# Side-chain chemistry of a minibinder against a *Streptomyces* ESAT-6-like protein

A long, largely helical surface poses a problem of fit: a binder must cover its aliphatic and aromatic side chains while accommodating the charged and polar groups among them. The target here, an ESAT-6-like protein from *Streptomyces*, presented such a surface to two helices of a 65-residue minibinder. All structures and binding effects described below, however plausible, were computed rather than measured.

Target sequence: MEITYEGVINASESVKKSATTMAQRLGDLQSQVKNVVDDWDGEAKEAFYARQRGWDATAQDLTQTLQKIGDLLREATHSYQAVDKKNAGRF

Starting binder: MPSPSELSKEEARKALQRKELLEWADELDAAQAANNKEKGDVAGVFRTAAMFERLLDRLEAILAI

Here is the predicted structure of the unmutated complex.
Amino acid sequence: MEITYEGVINASESVKKSATTMAQRLGDLQSQVKNVVDDWDGEAKEAFYARQRGWDATAQDLTQTLQKIGDLLREATHSYQAVDKKNAGRF
Amino acid sequence: MPSPSELSKEEARKALQRKELLEWADELDAAQAANNKEKGDVAGVFRTAAMFERLLDRLEAILAI
Repeated sequence: MEITYEGVINASESVKKSATTMAQRLGDLQSQVKNVVDDWDGEAKEAFYARQRGWDATAQDLTQTLQKIGDLLREATHSYQAVDKKNAGRF
Repeated sequence: MPSPSELSKEEARKALQRKELLEWADELDAAQAANNKEKGDVAGVFRTAAMFERLLDRLEAILAI
């Protein structure tokens, strides 16, 4: 199976869009969760937030890593295209 | 004014939502641990992203209860 430059660029953009969408969903859902959980008694509320405590940092780390992977895919495609163009130009 | 039957249904809905949110929080904790272990591998990052997206989908469903 042959991987195409267009296919890799599309994958790059899809990954970056997924990262952006995930970050937006996180913010929206965290606000909604807060509205629900803040009405709970202290023991349940503490149990929930103890598990959720690292979510913001983890989600940010994941979405930033996805953005970097998307950028690397695009950079690799550009480097490969430049080499192809250079070789073709010699003939 | 809501009837006693409507109040009981609302209390049952809230209890279910609370149970589901606490279960979801445990799965979030597991997903965070998986993220920490799989950061050095692109395939691992994509698996973690898929896990997170499913967790967000479930959270949306829970909040709609």

At each step, a script made one mutation in the current lead, the best design up to that point. Only mutations that improved on it were carried forward.

## L63W

The binder was changed by L63W, and a large impairment of binding was predicted. Leu63, in the second helix, had rested against target Gln32 and Val33. Tryptophan kept both and reached target Val36, while binder Glu53 lost contact with target Met22. The indole may have been too bulky to fit without disturbing the helix, although the contacts alone did not explain so large a penalty.

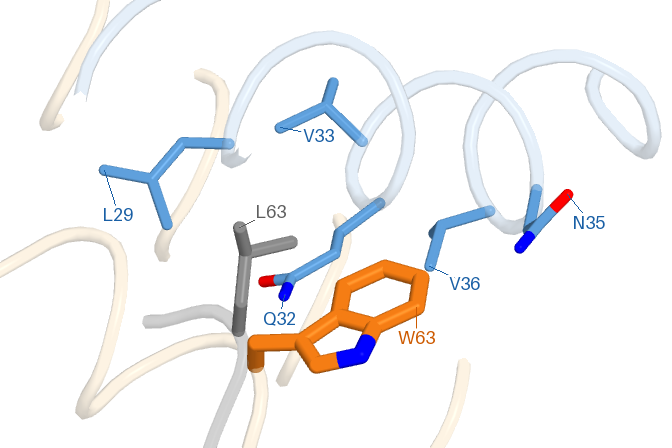
L63W near target Leu29, Gln32, Val33 and Val36, with the old side chain in gray, the new one in orange and target residues in blue. Dashes in these pictures mark polar contacts in a single prediction; the text goes by what most predictions agree on, which may be fewer bonds.

## Q32M

Modelling placed Q32M level with the current lead, still the starting design. In the first helix, methionine retained glutamine's contact with target Thr58 and added target Trp55. Binder Asn35 and Phe52 both lost touch with that threonine, however, so gains and losses may have cancelled.

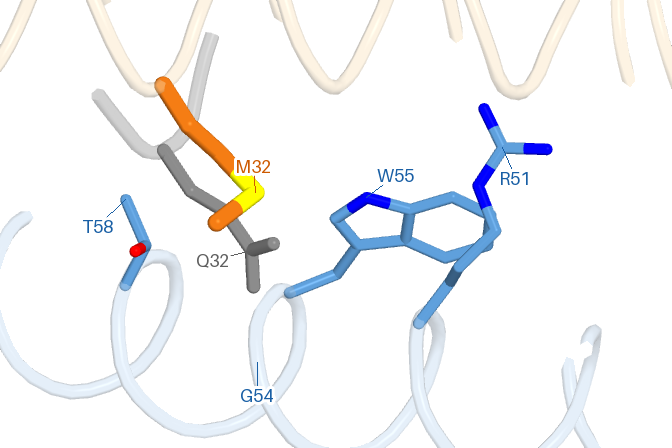
Q32M beside target Trp55 and Thr58.

## N35Y

The N35Y substitution enhanced predicted affinity and was carried forward. Asn35, in the first helix, had touched only target Thr58. Tyrosine lay against target Thr58, Asp61 and Leu62, and formed hydrogen bonds to Thr65 and to both the side chain and backbone of Asp61. A ring tipped with a hydroxyl probably suited this mixed polar and nonpolar patch, outweighing the packing lost by binder Thr48 and Phe52.

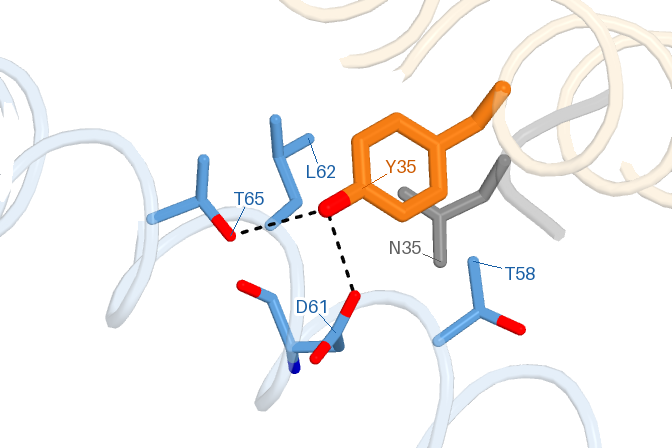
N35Y with target Thr58, Asp61, Leu62 and Thr65.

## L59I

Introducing L59I into the new lead impaired predicted binding, so leucine stayed. Both isomers contacted target Leu29 and Val33 from the second helix. Elsewhere, binder Ala25 gained target Phe48, and binder Asp29 lost its packing against target Trp55. The unchanged local partners offered no explanation, though isoleucine branches closer to the backbone and may have fitted this helical position less well.

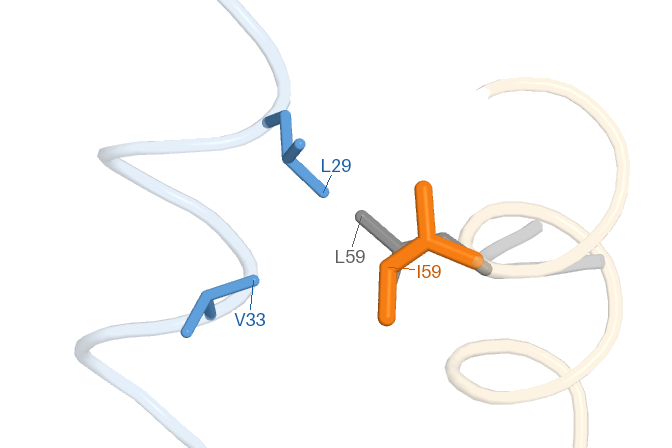
L59I facing target Leu29 and Val33.

## R18K

The calculations ranked R18K alongside the current lead. Arg18, in the first helix, had lain against target Trp40 and formed a salt bridge with target Asp41, both loop residues. Lysine preserved the tryptophan contact without the bridge, suggesting that this ion pair contributed little.

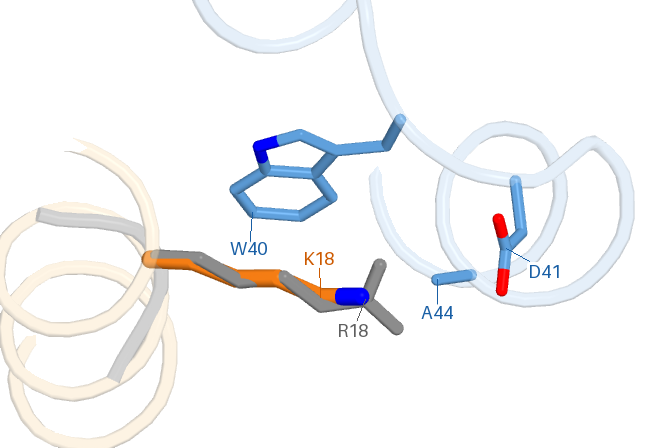
R18K near target Trp40, Asp41 and Ala44.

## L63F

The L63F substitution was neutral with respect to predicted affinity. Phenylalanine kept leucine's contacts with target Gln32 and Val33 and extended to Leu29 and Val36, while binder Leu56 picked up target Leu26. The position therefore tolerated an aromatic group smaller than tryptophan's, but the broader coverage brought no evident benefit.

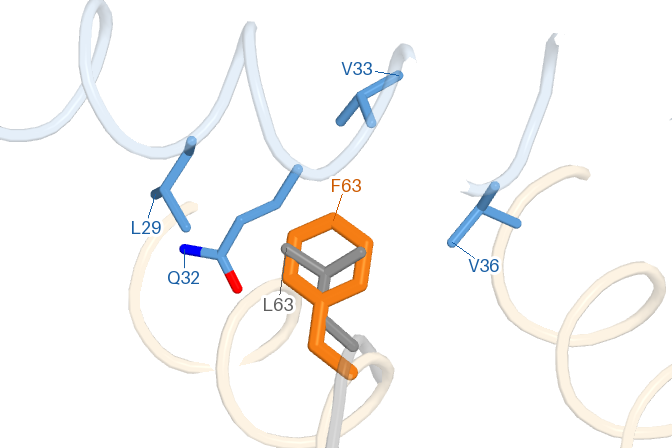
L63F among target Leu29, Gln32, Val33 and Val36.

## D29S

Changing the binder by D29S had no net effect on computed binding. From the first helix, Asp29 had formed a salt bridge with target Arg51 and met target Trp55 through packing and a hydrogen bond. Serine only grazed the arginine. Binder Leu22, Trp24 and Ala25 all gained contact with target Phe48, which may have offset these and neighbouring losses.

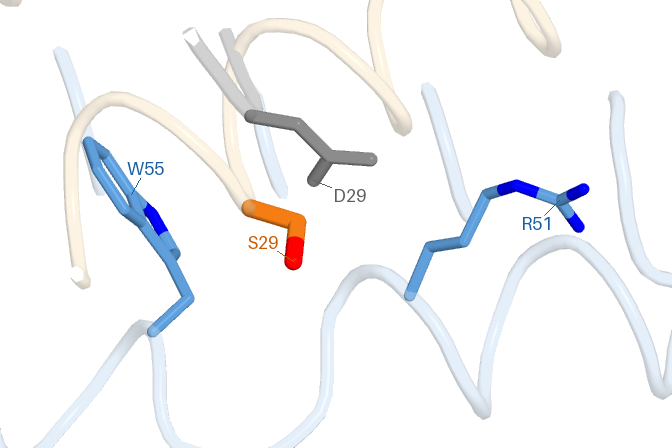
D29S with target Arg51 and Trp55.

## R18L

Modelling placed R18L below the current lead. Leucine still touched target Trp40 but could not pair with target Asp41, and binder Ala25 and Asp29 lost their polar links to target Arg51, despite new packing nearby. Since lysine had given up the Asp41 bridge without penalty, the cost more plausibly came from those wider shifts, or from setting a branched, wholly nonpolar group beside an acidic loop.

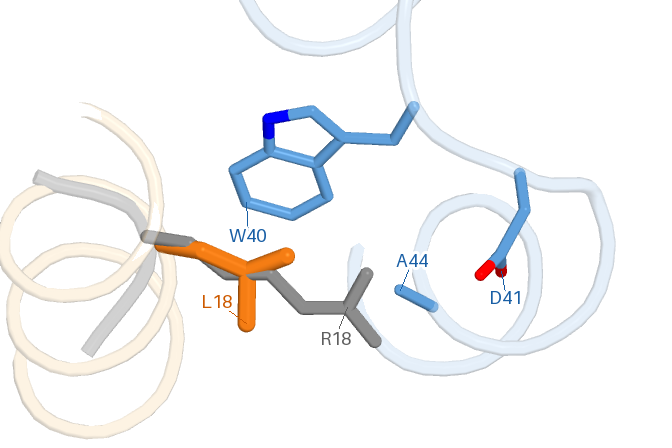
R18L beside target Trp40, Asp41 and Ala44.

## L28M

The L28M substitution increased predicted affinity and joined N35Y in the current lead. Both leucine and methionine contacted target Trp55 from the first helix. Binder Gln32 gained target Gly54 and binder Phe52 regained target Thr58, although binder Asp29 no longer packed against the tryptophan. Methionine's flexible chain and polarizable sulfur may have conformed better to the indole.

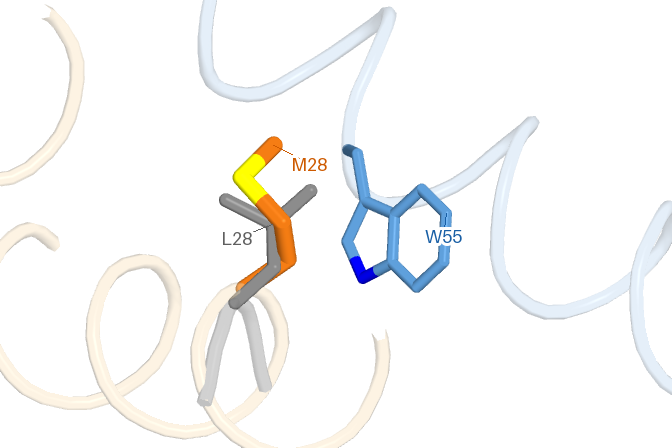
L28M against target Trp55.

## I65Q

The binder was next changed by I65Q, with no net effect on predicted binding. Neither residue made a lasting contact with the target from this C-terminal loop position, which probably explained the indifference to polarity, despite some rearrangement around binder Leu21 and Gln32.

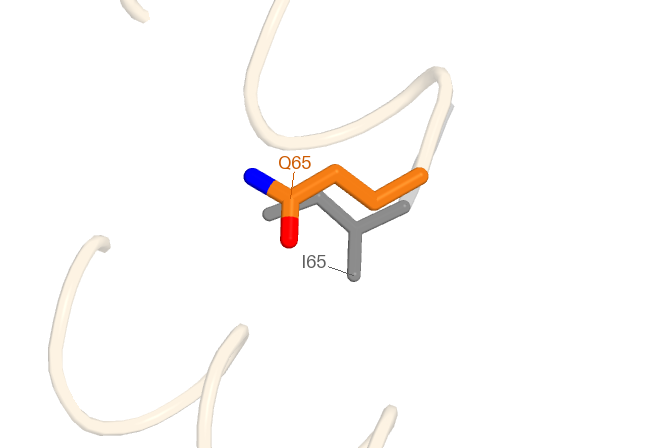
I65Q, with no target residue near enough to be drawn.

## R18Y

Computationally, R18Y stood level with the current lead. In this comparison arginine contacted only target Trp40, and tyrosine did the same, while binder Trp24 replaced Leu21 against target Phe48. Like arginine and lysine, but unlike leucine, tyrosine combines a nonpolar body with a polar tip, a possible reason for its acceptance.

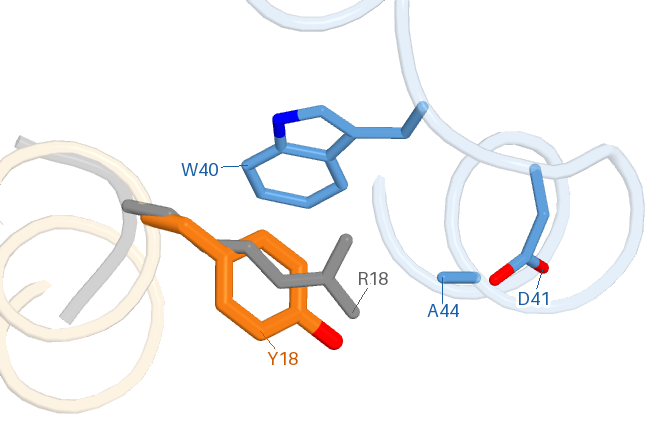
R18Y with target Trp40, Asp41 and Ala44.

## R18K in the Met28 background

The R18K substitution, now made with binder Met28 present, was again neutral for predicted affinity. Lysine maintained the contact with target Trp40, and binder Trp24 gained target Phe48. The two long, basic side chains thus appeared interchangeable in both backgrounds, and arginine was retained.

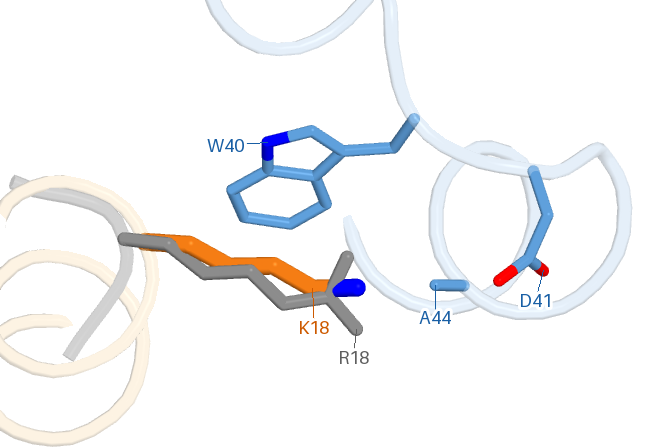
R18K alongside target Trp40, Asp41 and Ala44.

## A31W

Introducing A31W enhanced predicted binding, and the mutation was kept. Ala31, in the first helix, had made no persistent target contact, whereas tryptophan spanned target Trp55, Thr58 and Ala59. Binder Phe52 shifted from target Thr58 to Leu26 and Ala59, and a hydrogen bond from binder Gln32 moved from the backbone of target Trp55 to that of Gly54. The indole probably covered surface that a methyl group could not reach.

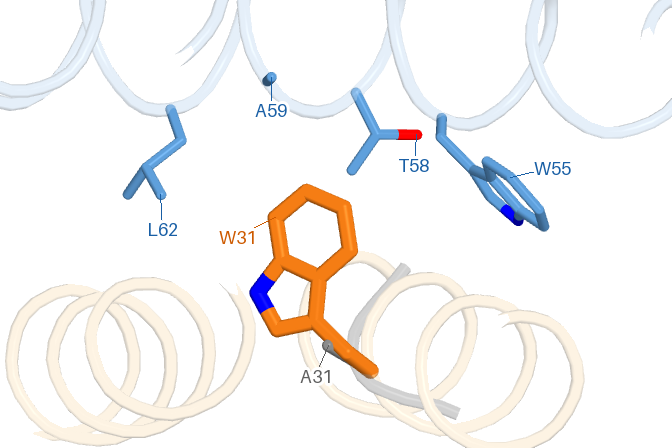
A31W among target Trp55, Thr58, Ala59 and Leu62.

## V42Y

Modelling put V42Y on a par with the current lead, which now included Trp31. Valine and tyrosine each met target Ile69 from the second helix, and binder Phe46 also gained that contact. The larger ring found no additional partner, suggesting that valine was sufficient.

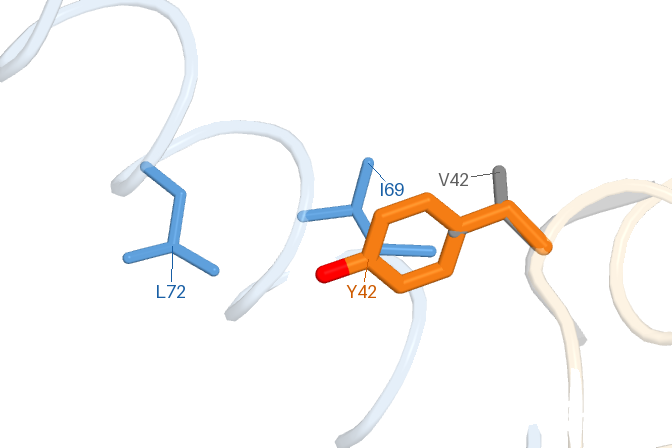
V42Y near target Ile69 and Leu72.

## W24I

The W24I substitution left predicted affinity essentially unchanged. Trp24, in the first helix, had touched target Trp55, whereas isoleucine had no stable partner on the target. With binder Met28 and Trp31 also covering that target ring, the contribution of Trp24 may have been redundant.

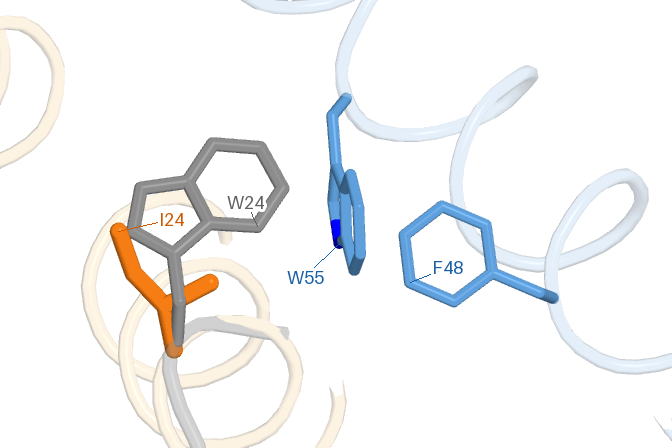
W24I with target Phe48 and Trp55.

## L22S

Changing the binder by L22S produced no net difference in computed binding. Leu22, in the first helix, had leaned on target Trp40, which serine scarcely reached, and binder Leu56 gained target Leu26. Either the leucine contact was peripheral or the distant gain compensated for its loss.

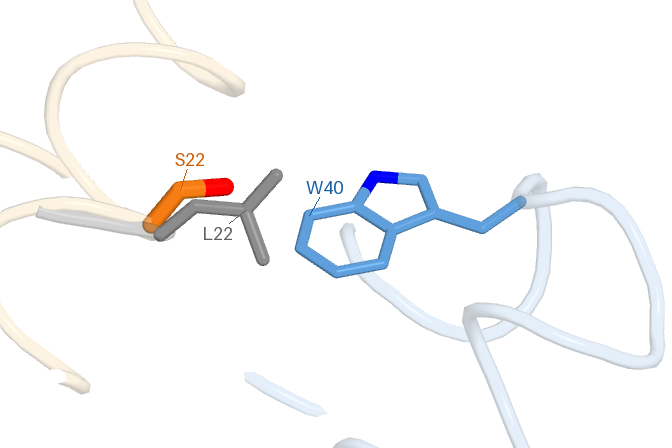
L22S beside target Trp40.

## F52L

The calculations placed F52L level with the current lead. From the second helix, Phe52 had contacted target Met22, Leu26, Ala59 and Leu62, of which leucine kept Met22 and Leu62. Binder Trp31 extended to target Leu62 and binder Gln32 to target Trp55, so the first helix may have made up for the smaller side chain.

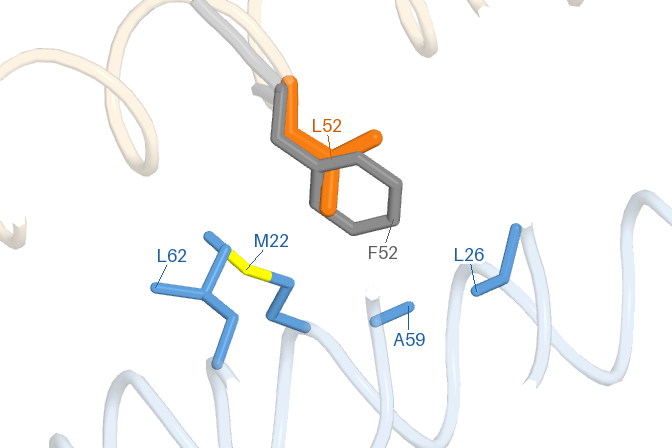
F52L among target Met22, Leu26, Ala59 and Leu62.

## M1N

The M1N substitution was predicted to be neutral for affinity. Neither methionine nor asparagine engaged the target consistently from the binder's N-terminal loop, and no contacts changed elsewhere.

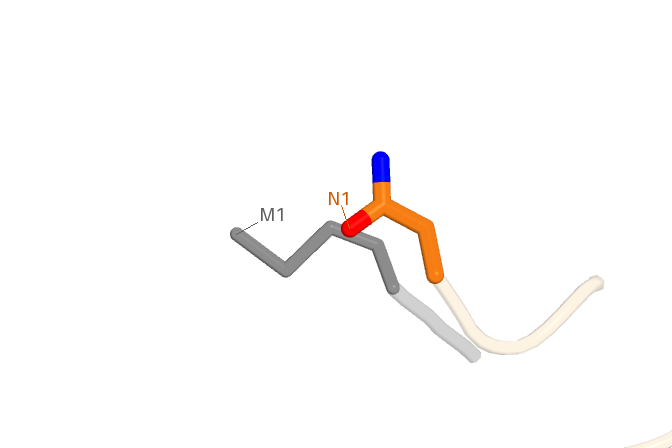
M1N, with no target residue within drawing distance.

## L21R

The binder was changed by L21R, and predicted binding was impaired. Leu21, in the first helix, had nestled against target Trp40 and Phe48. Arginine kept the former but exchanged the latter for target Ala44. Binder Arg18 and Leu22 moved off target Trp40 onto nearby residues, and binder Gln17 lost target Val36. A long, charged side chain probably suited this aromatic patch poorly and displaced its neighbours, and the mutation was discarded.

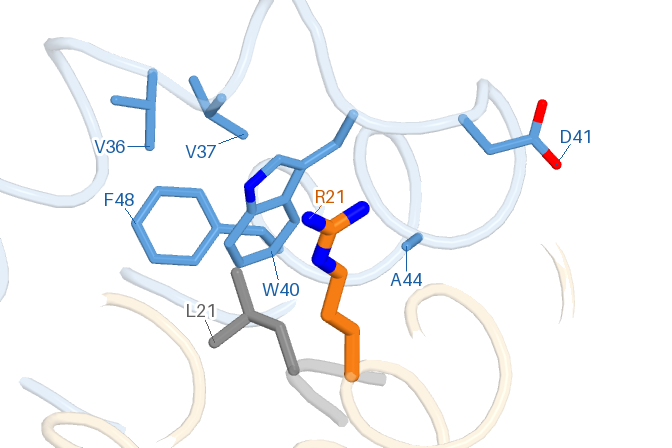
L21R near target Val36, Trp40, Ala44 and Phe48.

## The design combining N35Y, L28M and A31W

The best design of the series carried N35Y, L28M and A31W, all in the first helix. Its predicted binding ranked far above that of the starting design, and its interface was modelled with confidence.

Final binder: MPSPSELSKEEARKALQRKELLEWADEMDAWQAAYNKEKGDVAGVFRTAAMFERLLDRLEAILAI

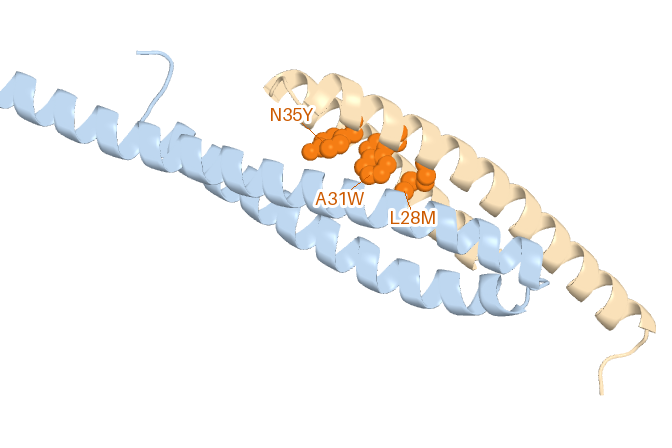
The final complex, with the target in pale blue, the binder in pale orange and the side chains that differ from the start as orange spheres.

## What the target asks of a binder

The predictions favoured close coverage of the target helix from Trp55 to Thr65. On the binder, this meant flexible methionine at position 28, a broad aromatic ring at 31, and a ring able to form hydrogen bonds at 35. Leucine was preferred to the alternative tried at both 21, against target Trp40 and Phe48, and 59, against target Leu29 and Val33. Binder position 18 accepted long side chains with polar ends.

The rest of the modelled interface included nonpolar packing by binder Val45, Phe46, Ala49 and Leu56. Salt bridges joined binder Asp57 and Glu60 to target Arg25, binder Asp26 to target Arg51, and binder Lys14 and Lys39 to target Asp39 and Asp61, respectively. These positions were not varied, so their individual importance remained untested.

The predictions argued most strongly against tryptophan at binder position 63, and also against arginine at 21, isoleucine at 59 and leucine at 18. The single mutations tried at 22, 24, 29, 32, 42, 52 and the termini made little difference. Added bulk or extra contacts did not by themselves improve computed binding, which appeared to depend on matching each side chain's shape and polarity to the patch it faced.